# Variants of a nanobody against a Flavobacterium TfoX domain protein

Our starting design was a nanobody of 125 residues that had no well-defined resting place on its target, a TfoX N-terminal domain-containing protein from Flavobacterium. Every structure and binding outcome here was predicted by computer rather than measured.

The target sequence: MPYNELLSLRIEKILIEMNVDFKQKKMFGGNTFMVNDKMCFGIMQEEIMLRVMDEFYETLLEENHVKPMDFTKKIIKGFLFIEKEAFKTDNQLLRWINYGLDFSERGILKHKKKK

The starting nanobody: EVQLVESGGGVVQPGRSLRLSCAASGFTIDLVYMHWVRQAPGKGLEWIGNIRAVGVTKYNPSLKSLVTISRDDSTNTLYLQMNSLRAEDTAIYYCARSYMYVRRSDDPLGKLGYWGKGTLVTVSS

Co-folded model of the target and the binder:
């Protein structure tokens, strides 16, 4: 399996407890969670792929175990990979989820606009 | 056990400032949305604003110039600073928690899952 299914269940349980409407979609060899028709976070192997508002991007990159998304040697701004050391506890995981959910509320998809 | 305890209410003269506190226990305040709501005598509930888990605040536009919401994560305490108080600010002030970040962003009162008991603020000479 290209992504950790137990981590996926941890995220799913948190979203259900928060009463979040989400859809799951297989992308990039992983599992992504769509909220408000936006990809907010996902799982690739053992890492969380996270989309954040621009105002948080540079500050979060300074934290340990946070990496930029670098597909094909291009940095994709606004997207982060979070290594497993940064979400050992459910509170740590919930913190990352909250950044992705914030993007779902405030983010604007530049390529296409949603009503 | 989840508890929200408001304090800092009382009688205050018009034109003065007042800071309300909301001590939270049983959960971590920076992992949820925290709200302030008030109810004036004989009136319905009025949403004042919130502070989101990531620290972003949002205010009722009619109150934005008069209030500031903040929190202290180290004491797990939410604050409401109110300035230039008027008689119409007399109300019971509640803090409340929501996990539900918004499916419908235009109804913040419908998302509040746990409420404190409130603290009375009376603006009177």
């Amino acid at each position: 399996m290209p992504y950790n299914e137990l981590l996926s269940l941890r995220i799913e349980k948190i979203l259900i407890e928060m009463n979040v409407d989400f859809k799951q979609k297989k992308m990039f060899g992983g599992n992504t969670f769509m909220v408000n028709d936006k990809m907010c976070f996902g799982i690739m192997q053992e890492e969380i792929m996270l989309r954040v508002m621009d105002e948080f991007y540079e500050t979060l990159l300074e934290e340990n175990h946070v990496k930029p998304m670098d597909f094909t040697k291009k940095i994709i701004k606004g997207f982060l990979f979070i290594e497993k050391e940064a979400f050992k506890t459910d509170n740590q995981l919930l913190r990352w989820i909250n950044y992705g959910l914030d993007f779902s509320e405030r983010g604007i998809l530049k390529h296409k606009k949603k009503k | 056990e989840v508890q929200l305890v408001e304090s800092g209410g009382g009688v205050v003269q018009p034109g003065r400032s007042l800071r309300l506190s909301c001590a939270a226990s049983g959960f971590t305040i920076d992992l949820v949305y925290m709200h302030w709501v008030r109810q004036a005598p004989g009136k319905g509930l009025e949403w004042i604003g919130n502070i989101r888990a990531v620290g972003v605040t949002k205010y009722n536009p009619s109150l934005k110039s008069l209030v500031t919401i903040s929190r202290d994560d180290s004491t797990n305490t939410l604050y409401l600073q109110m300035n230039s108080l008027r008689a119409e600010d007399t109300a019971i002030y509640y803090c409340a928690r929501s996990y539900m970040y918004v499916r419908r962003s235009d109804d913040p009162l419908g998302k509040l899952g746990y409420w404190g008991k409130g603290t009375l603020v009376t603006v009177s000479s």

Residues are numbered sequentially along each chain, without an antibody numbering scheme. Each design added a mutation in one of the binding loops, CDR1, CDR2 or CDR3, to the running best, which at first was the starting design.

## R103K

We begin in CDR3, where the binder's Arg103 became lysine. With the pose unsettled, the arginine had no contacts we could trust.

Predicted affinity was essentially unchanged, and the starting design stayed the running best. The pose remained uncertain, so we can say only that swapping one long, positive side chain for another made little difference.

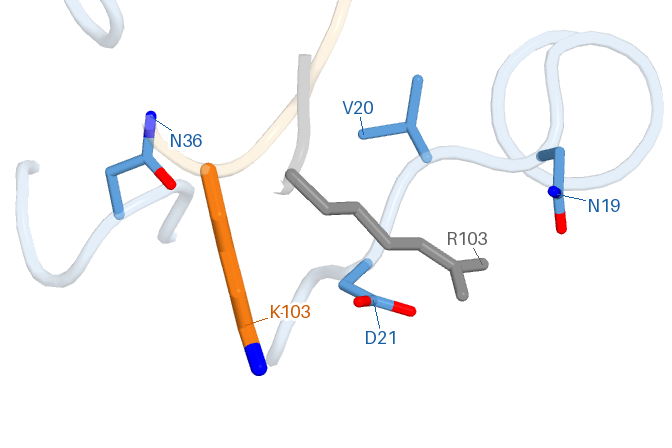
R103K, with the old side chain in gray, the new one in orange, and target residues Asn19, Val20, Asp21 and Asn36 in blue. Throughout, dashed lines are the polar contacts of just the one model drawn; the text goes by what most predictions agree on, which may be fewer bonds.

## V56D

In CDR2, the binder's Val56, also without dependable contacts, became aspartate.

Predicted affinity decreased, and valine stayed. This design found no clear pose either. A charged group is costly to bury, but no contacts were available to support that explanation.

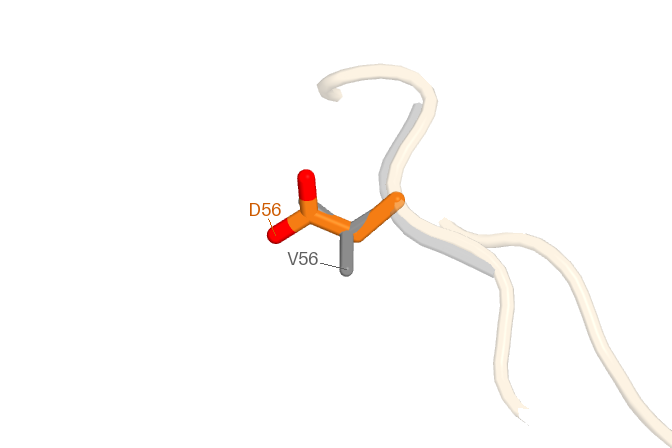
V56D, with the old binder laid onto the new pose and no target residue close enough to draw.

## V54Y

Nearby in CDR2, the binder's Val54 was enlarged to tyrosine. What the valine touched could not be established.

The design had lower predicted affinity and was set aside. Its placement was still unreliable, leaving the result without a structural explanation.

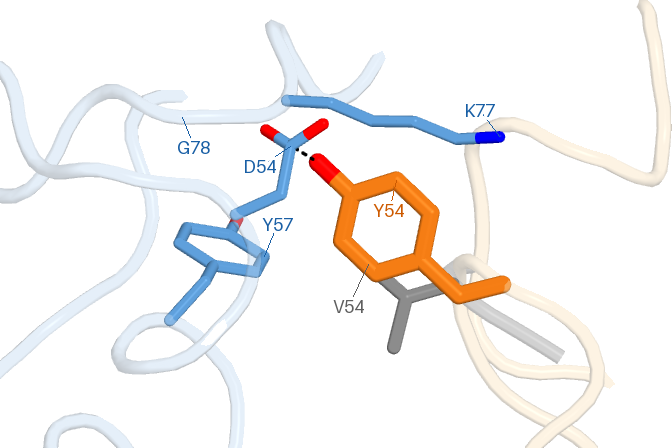
V54Y, with the old binder laid onto the new pose, beside target residues Asp54, Tyr57, Lys77 and Gly78.

## L31E

Over in CDR1, glutamate replaced the binder's Leu31, whose partners were likewise unknown.

Predicted affinity was lower than for the starting design, so leucine remained. The position may have preferred a hydrophobic side chain, though neither design sat definitely enough to show it.

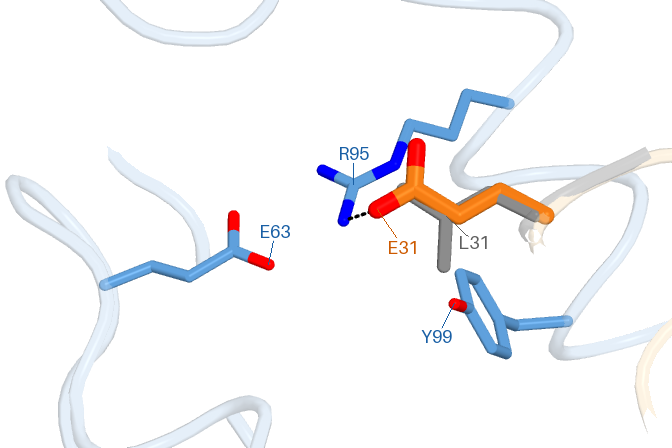
L31E, with the old binder laid onto the new pose, beside target residues Glu63, Arg95 and Tyr99.

## M100V

Back in CDR3, the binder's Met100, with no assignable contacts, was shortened to valine.

Predicted affinity increased, and this design became the running best. We now had a pose to read, in which Val100 rested against the target's Met18 and Asn19, where a helix gave way to a loop. Valine is compact and branches close to the backbone, so it may have both fitted this spot and steadied CDR3.

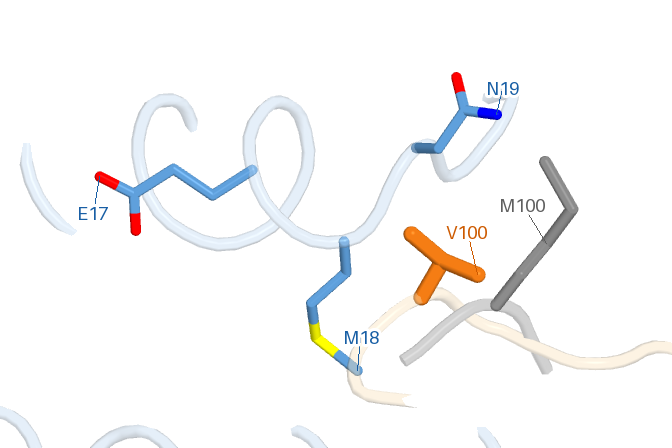
M100V, with target residues Glu17, Met18 and Asn19.

## V54Y with Val100 in place

Here the binder's Val54 again became tyrosine. In the running best, this valine nestled among the target's Phe56, Asn98, Tyr99 and Asp102.

Predicted affinity was far lower, and the mutation was dropped. The nanobody no longer had a reliable pose. A site that accommodated valine probably had no room for a large aromatic ring, and tyrosine had now fared poorly in both backgrounds.

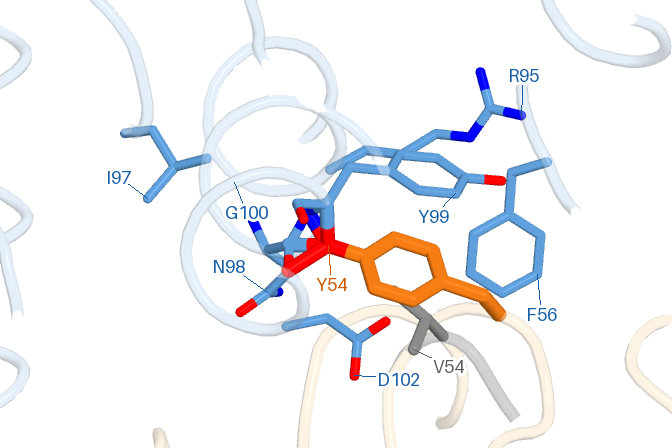
V54Y, with target residues including Phe56, Asn98, Tyr99 and Asp102.

## K58Y

Further along CDR2, tyrosine replaced the binder's Lys58, which had made no consistent contact with the target.

The result was higher predicted affinity, and Tyr58 was carried forward with Val100. The ring only grazed the target's Glu105 and Arg106. Removing a positive charge near Arg106 may have helped, but such light contact did not explain the gain by itself.

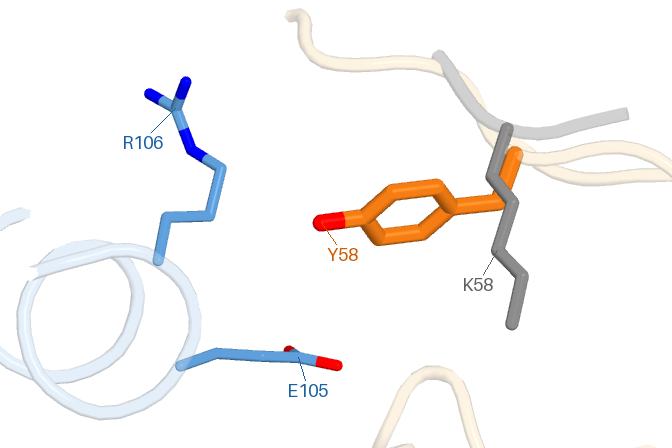
K58Y, with target residues Glu105 and Arg106.

## Y101M

Now consider the binder's Tyr101, in CDR3, which became methionine. The tyrosine lay against the target's Val20 and Leu101 and hydrogen-bonded to Asn36 and Ser104, while its backbone bonded to that of Met18.

Predicted affinity decreased sharply, so tyrosine stayed. Methionine merely brushed the target's Asn36, Leu101, Ser104 and Glu105. Elsewhere, the binder's Leu31 gained packing with target Leu94, and its Tyr33 a hydrogen bond to Glu105. But the binder's Val54 and Tyr99 lost their packing with target Asn98 and Glu17, respectively, and its Arg104 lost a backbone hydrogen bond to Glu105. Tyrosine's ring and hydroxyl probably anchored the wider interface, and methionine offered neither.

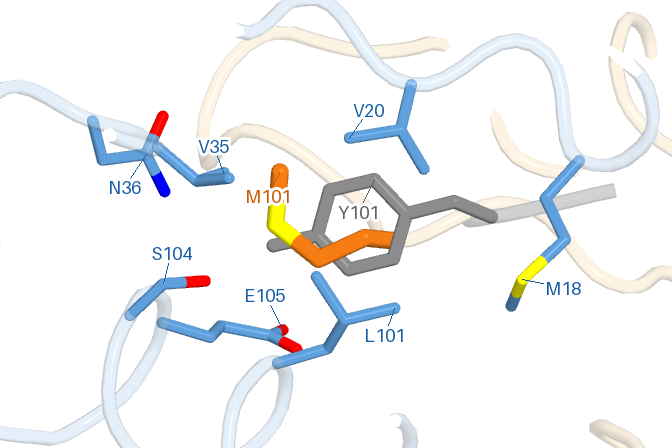
Y101M, with target residues including Met18, Val20, Asn36, Leu101 and Ser104.

## R103G

Glycine removed the side chain of the binder's Arg103, which had been in glancing contact with the target's Asn36 and Glu105.

Predicted affinity held about level, and the running best kept its arginine. Gly103 still lightly touched Glu105. Together with the earlier lysine design, this suggested that the side chain here contributed little.

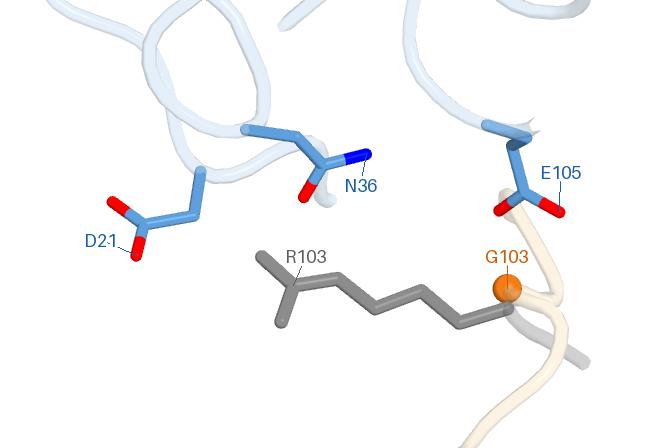
R103G, with target residues Asp21, Asn36 and Glu105.

## L31W

Returning to CDR1, we see the binder's Leu31 changed to tryptophan. Leucine lay along a target helix, against Asn91 and Arg95, with a backbone hydrogen bond to Asn98.

This design had much lower predicted affinity and was discarded. No dependable pose remained. The double ring was probably too bulky to let CDR1 sit against the helix.

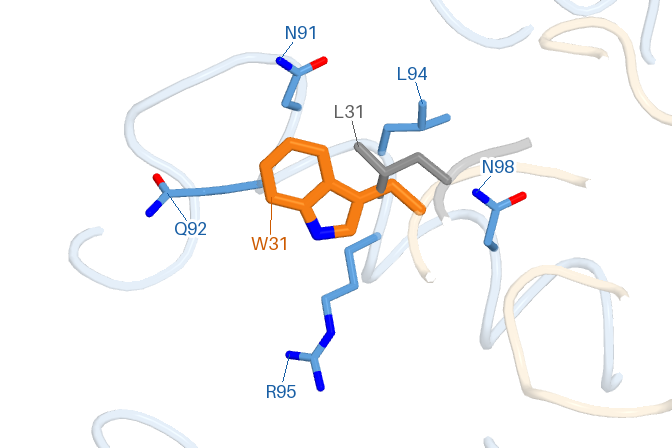
L31W, with target residues Asn91, Gln92, Leu94, Arg95 and Asn98.

## L31I

The same binder leucine, with its contacts to target Asn91, Arg95 and Asn98, was next exchanged for its isomer, isoleucine.

Predicted affinity decreased, and Leu31 was retained. Isoleucine met the target's Asn91 and Leu94, but lacked the Arg95 packing and the hydrogen bond to Asn98. Since size and hydrophobicity were nearly the same, the position of the branch apparently mattered.

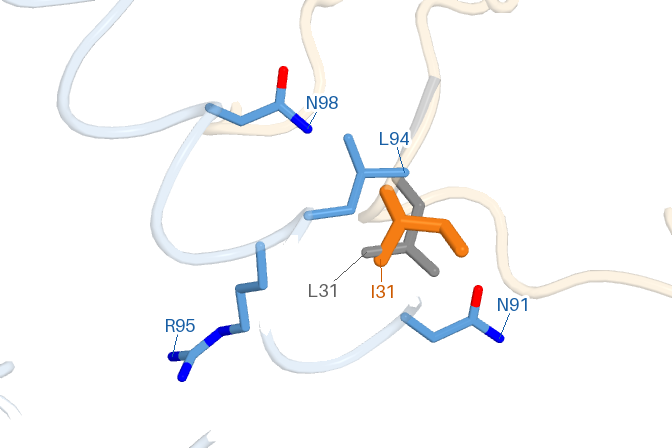
L31I, with target residues Asn91, Leu94, Arg95 and Asn98.

## V100W

In CDR3, tryptophan took the place of the binder's Val100, which had sat against the target's Met18 and Asn19.

Predicted affinity came out lower, leaving valine in the running best. Despite its size, tryptophan kept only the packing with Met18. Both methionine and tryptophan had now ranked below valine, which suggested that this spot suited a compact side chain.

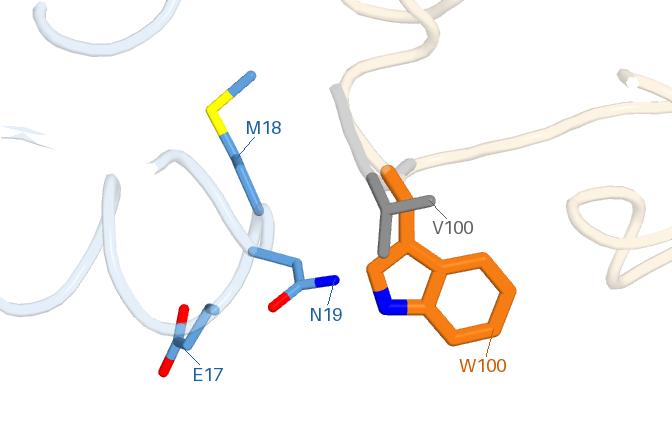
V100W, with target residues Glu17, Met18 and Asn19.

## Y99R

Next door, the binder's Tyr99 became arginine. The tyrosine had leaned on Glu17 and Met18 in a target helix.

Predicted affinity was higher, and Arg99 joined the running best. Yet the arginine only skimmed Met18, so direct contacts did not account for the result. Longer-range attraction to the target's Glu17 was one possibility, although no salt bridge appeared.

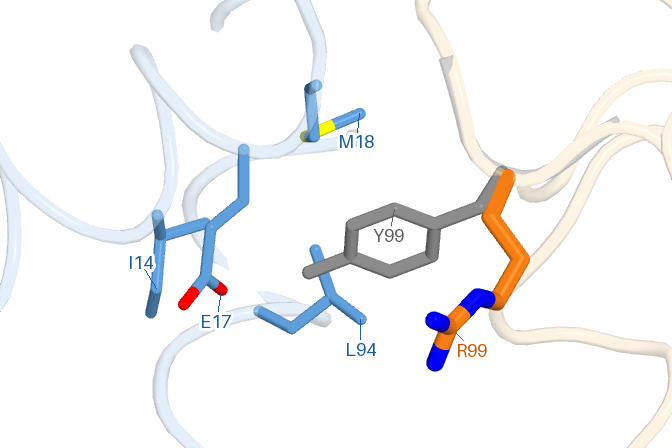
Y99R, with target residues Ile14, Glu17, Met18 and Leu94.

## R52N

In CDR2, the binder's Arg52 formed a salt bridge with the target's Glu105. This mutation replaced it with the shorter, neutral asparagine.

Predicted affinity increased, making this design the running best. Asn52 hydrogen-bonded to the target's Asp102. The binder's Tyr101 also gained packing against Glu105, and its Arg104 settled against target Arg106 despite their like charges. Removing the long arginine may have let the surfaces fit more closely, outweighing the lost salt bridge.

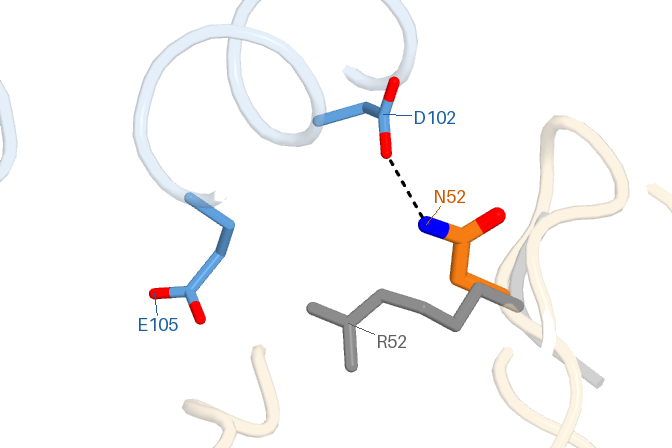
R52N, with target residues Asp102 and Glu105.

## R104E

What about reversing a charge in CDR3? Glutamate replaced the binder's Arg104, which had a backbone hydrogen bond to target Glu105 and lay against the similarly positive Arg106.

The reversal gave lower predicted affinity and was not kept. Glu104 preserved the backbone bond, but lost the packing with Arg106 and brought its negative charge close to Glu105. It seemed to trade one repulsion for another while giving up useful contact.

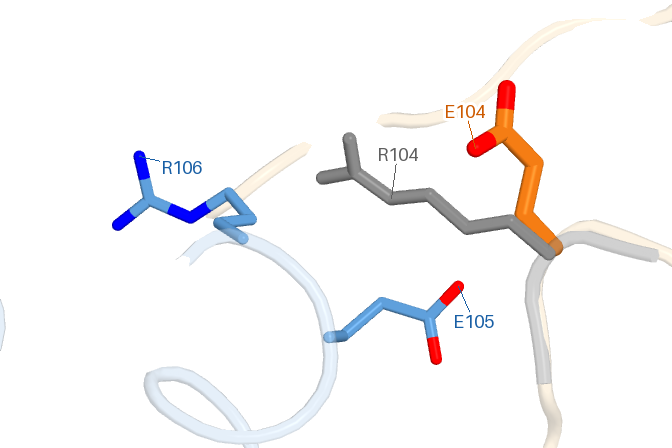
R104E, with target residues Glu105 and Arg106.

## R99P

The binder's Arg99, in faint contact with target Met18, was changed to proline.

Predicted affinity decreased, so arginine stayed. Proline only just reached the target's Glu17. Elsewhere, the binder's Leu31 regained a backbone hydrogen bond to target Asn98, and its Tyr101 gained packing with Met18, so the contacts offered no clear explanation. Proline may have constrained CDR3 unfavorably, and like tyrosine it lacked arginine's positive charge.

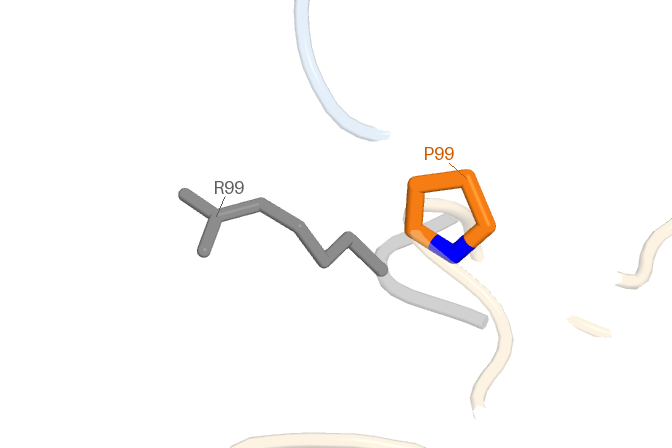
R99P, with no target residue close enough to draw.

## The design with R52N, K58Y, Y99R and M100V

The best design overall carried these four mutations. Its predicted affinity was far higher than that of the start, and its modelled interface was well defined.

Its sequence: EVQLVESGGGVVQPGRSLRLSCAASGFTIDLVYMHWVRQAPGKGLEWIGNINAVGVTYYNPSLKSLVTISRDDSTNTLYLQMNSLRAEDTAIYYCARSRVYVRRSDDPLGKLGYWGKGTLVTVSS

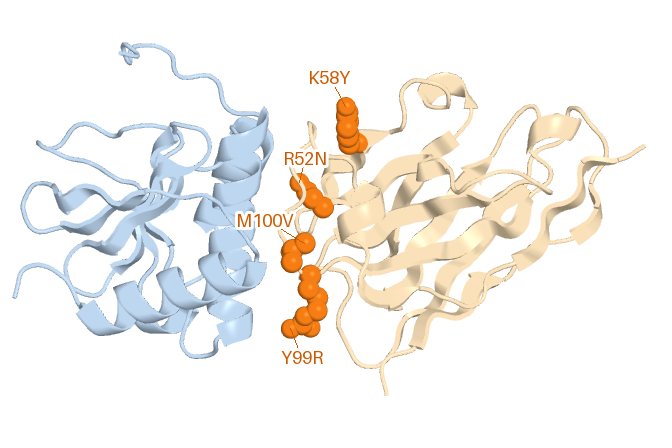
The whole final complex, with the target in pale blue, the binder in pale orange, and the side chains that differ from the start as orange spheres.

So what did this largely helical site want from a binder? In CDR3, the predictions favored an aromatic ring with a hydroxyl at position 101. That tyrosine packed against the target's Val20, Leu101 and Glu105, hydrogen-bonded to Asn36, Ser104 and Glu105, and paired its backbone with Met18. Around it, they favored a compact Val100 against target Met18 and Asn19, and Arg104 beside target Glu105 and Arg106.

In the other loops, they favored modest hydrophobic side chains: Leu31 along the target's Asn91, Leu94 and Arg95, and Val54 among its Phe56, Asn98, Tyr99 and Asp102. The binder's Ala53 and Val56 added packing with target Asn98 and Arg106, respectively, while a short, polar Asn52 bonded to Asp102. At the binder's rim, Tyr58 and Arg99 were preferred despite little contact, and position 103 tolerated both lysine and glycine.

The predictions argued against bulky rings at binder positions 31, 54 and 100, and against acidic residues at 31, 56 and 104, although the first two of those acidic mutations were judged without a reliable pose. They also disfavored isoleucine at 31, proline at 99 and, strongly, methionine in place of the tyrosine at 101.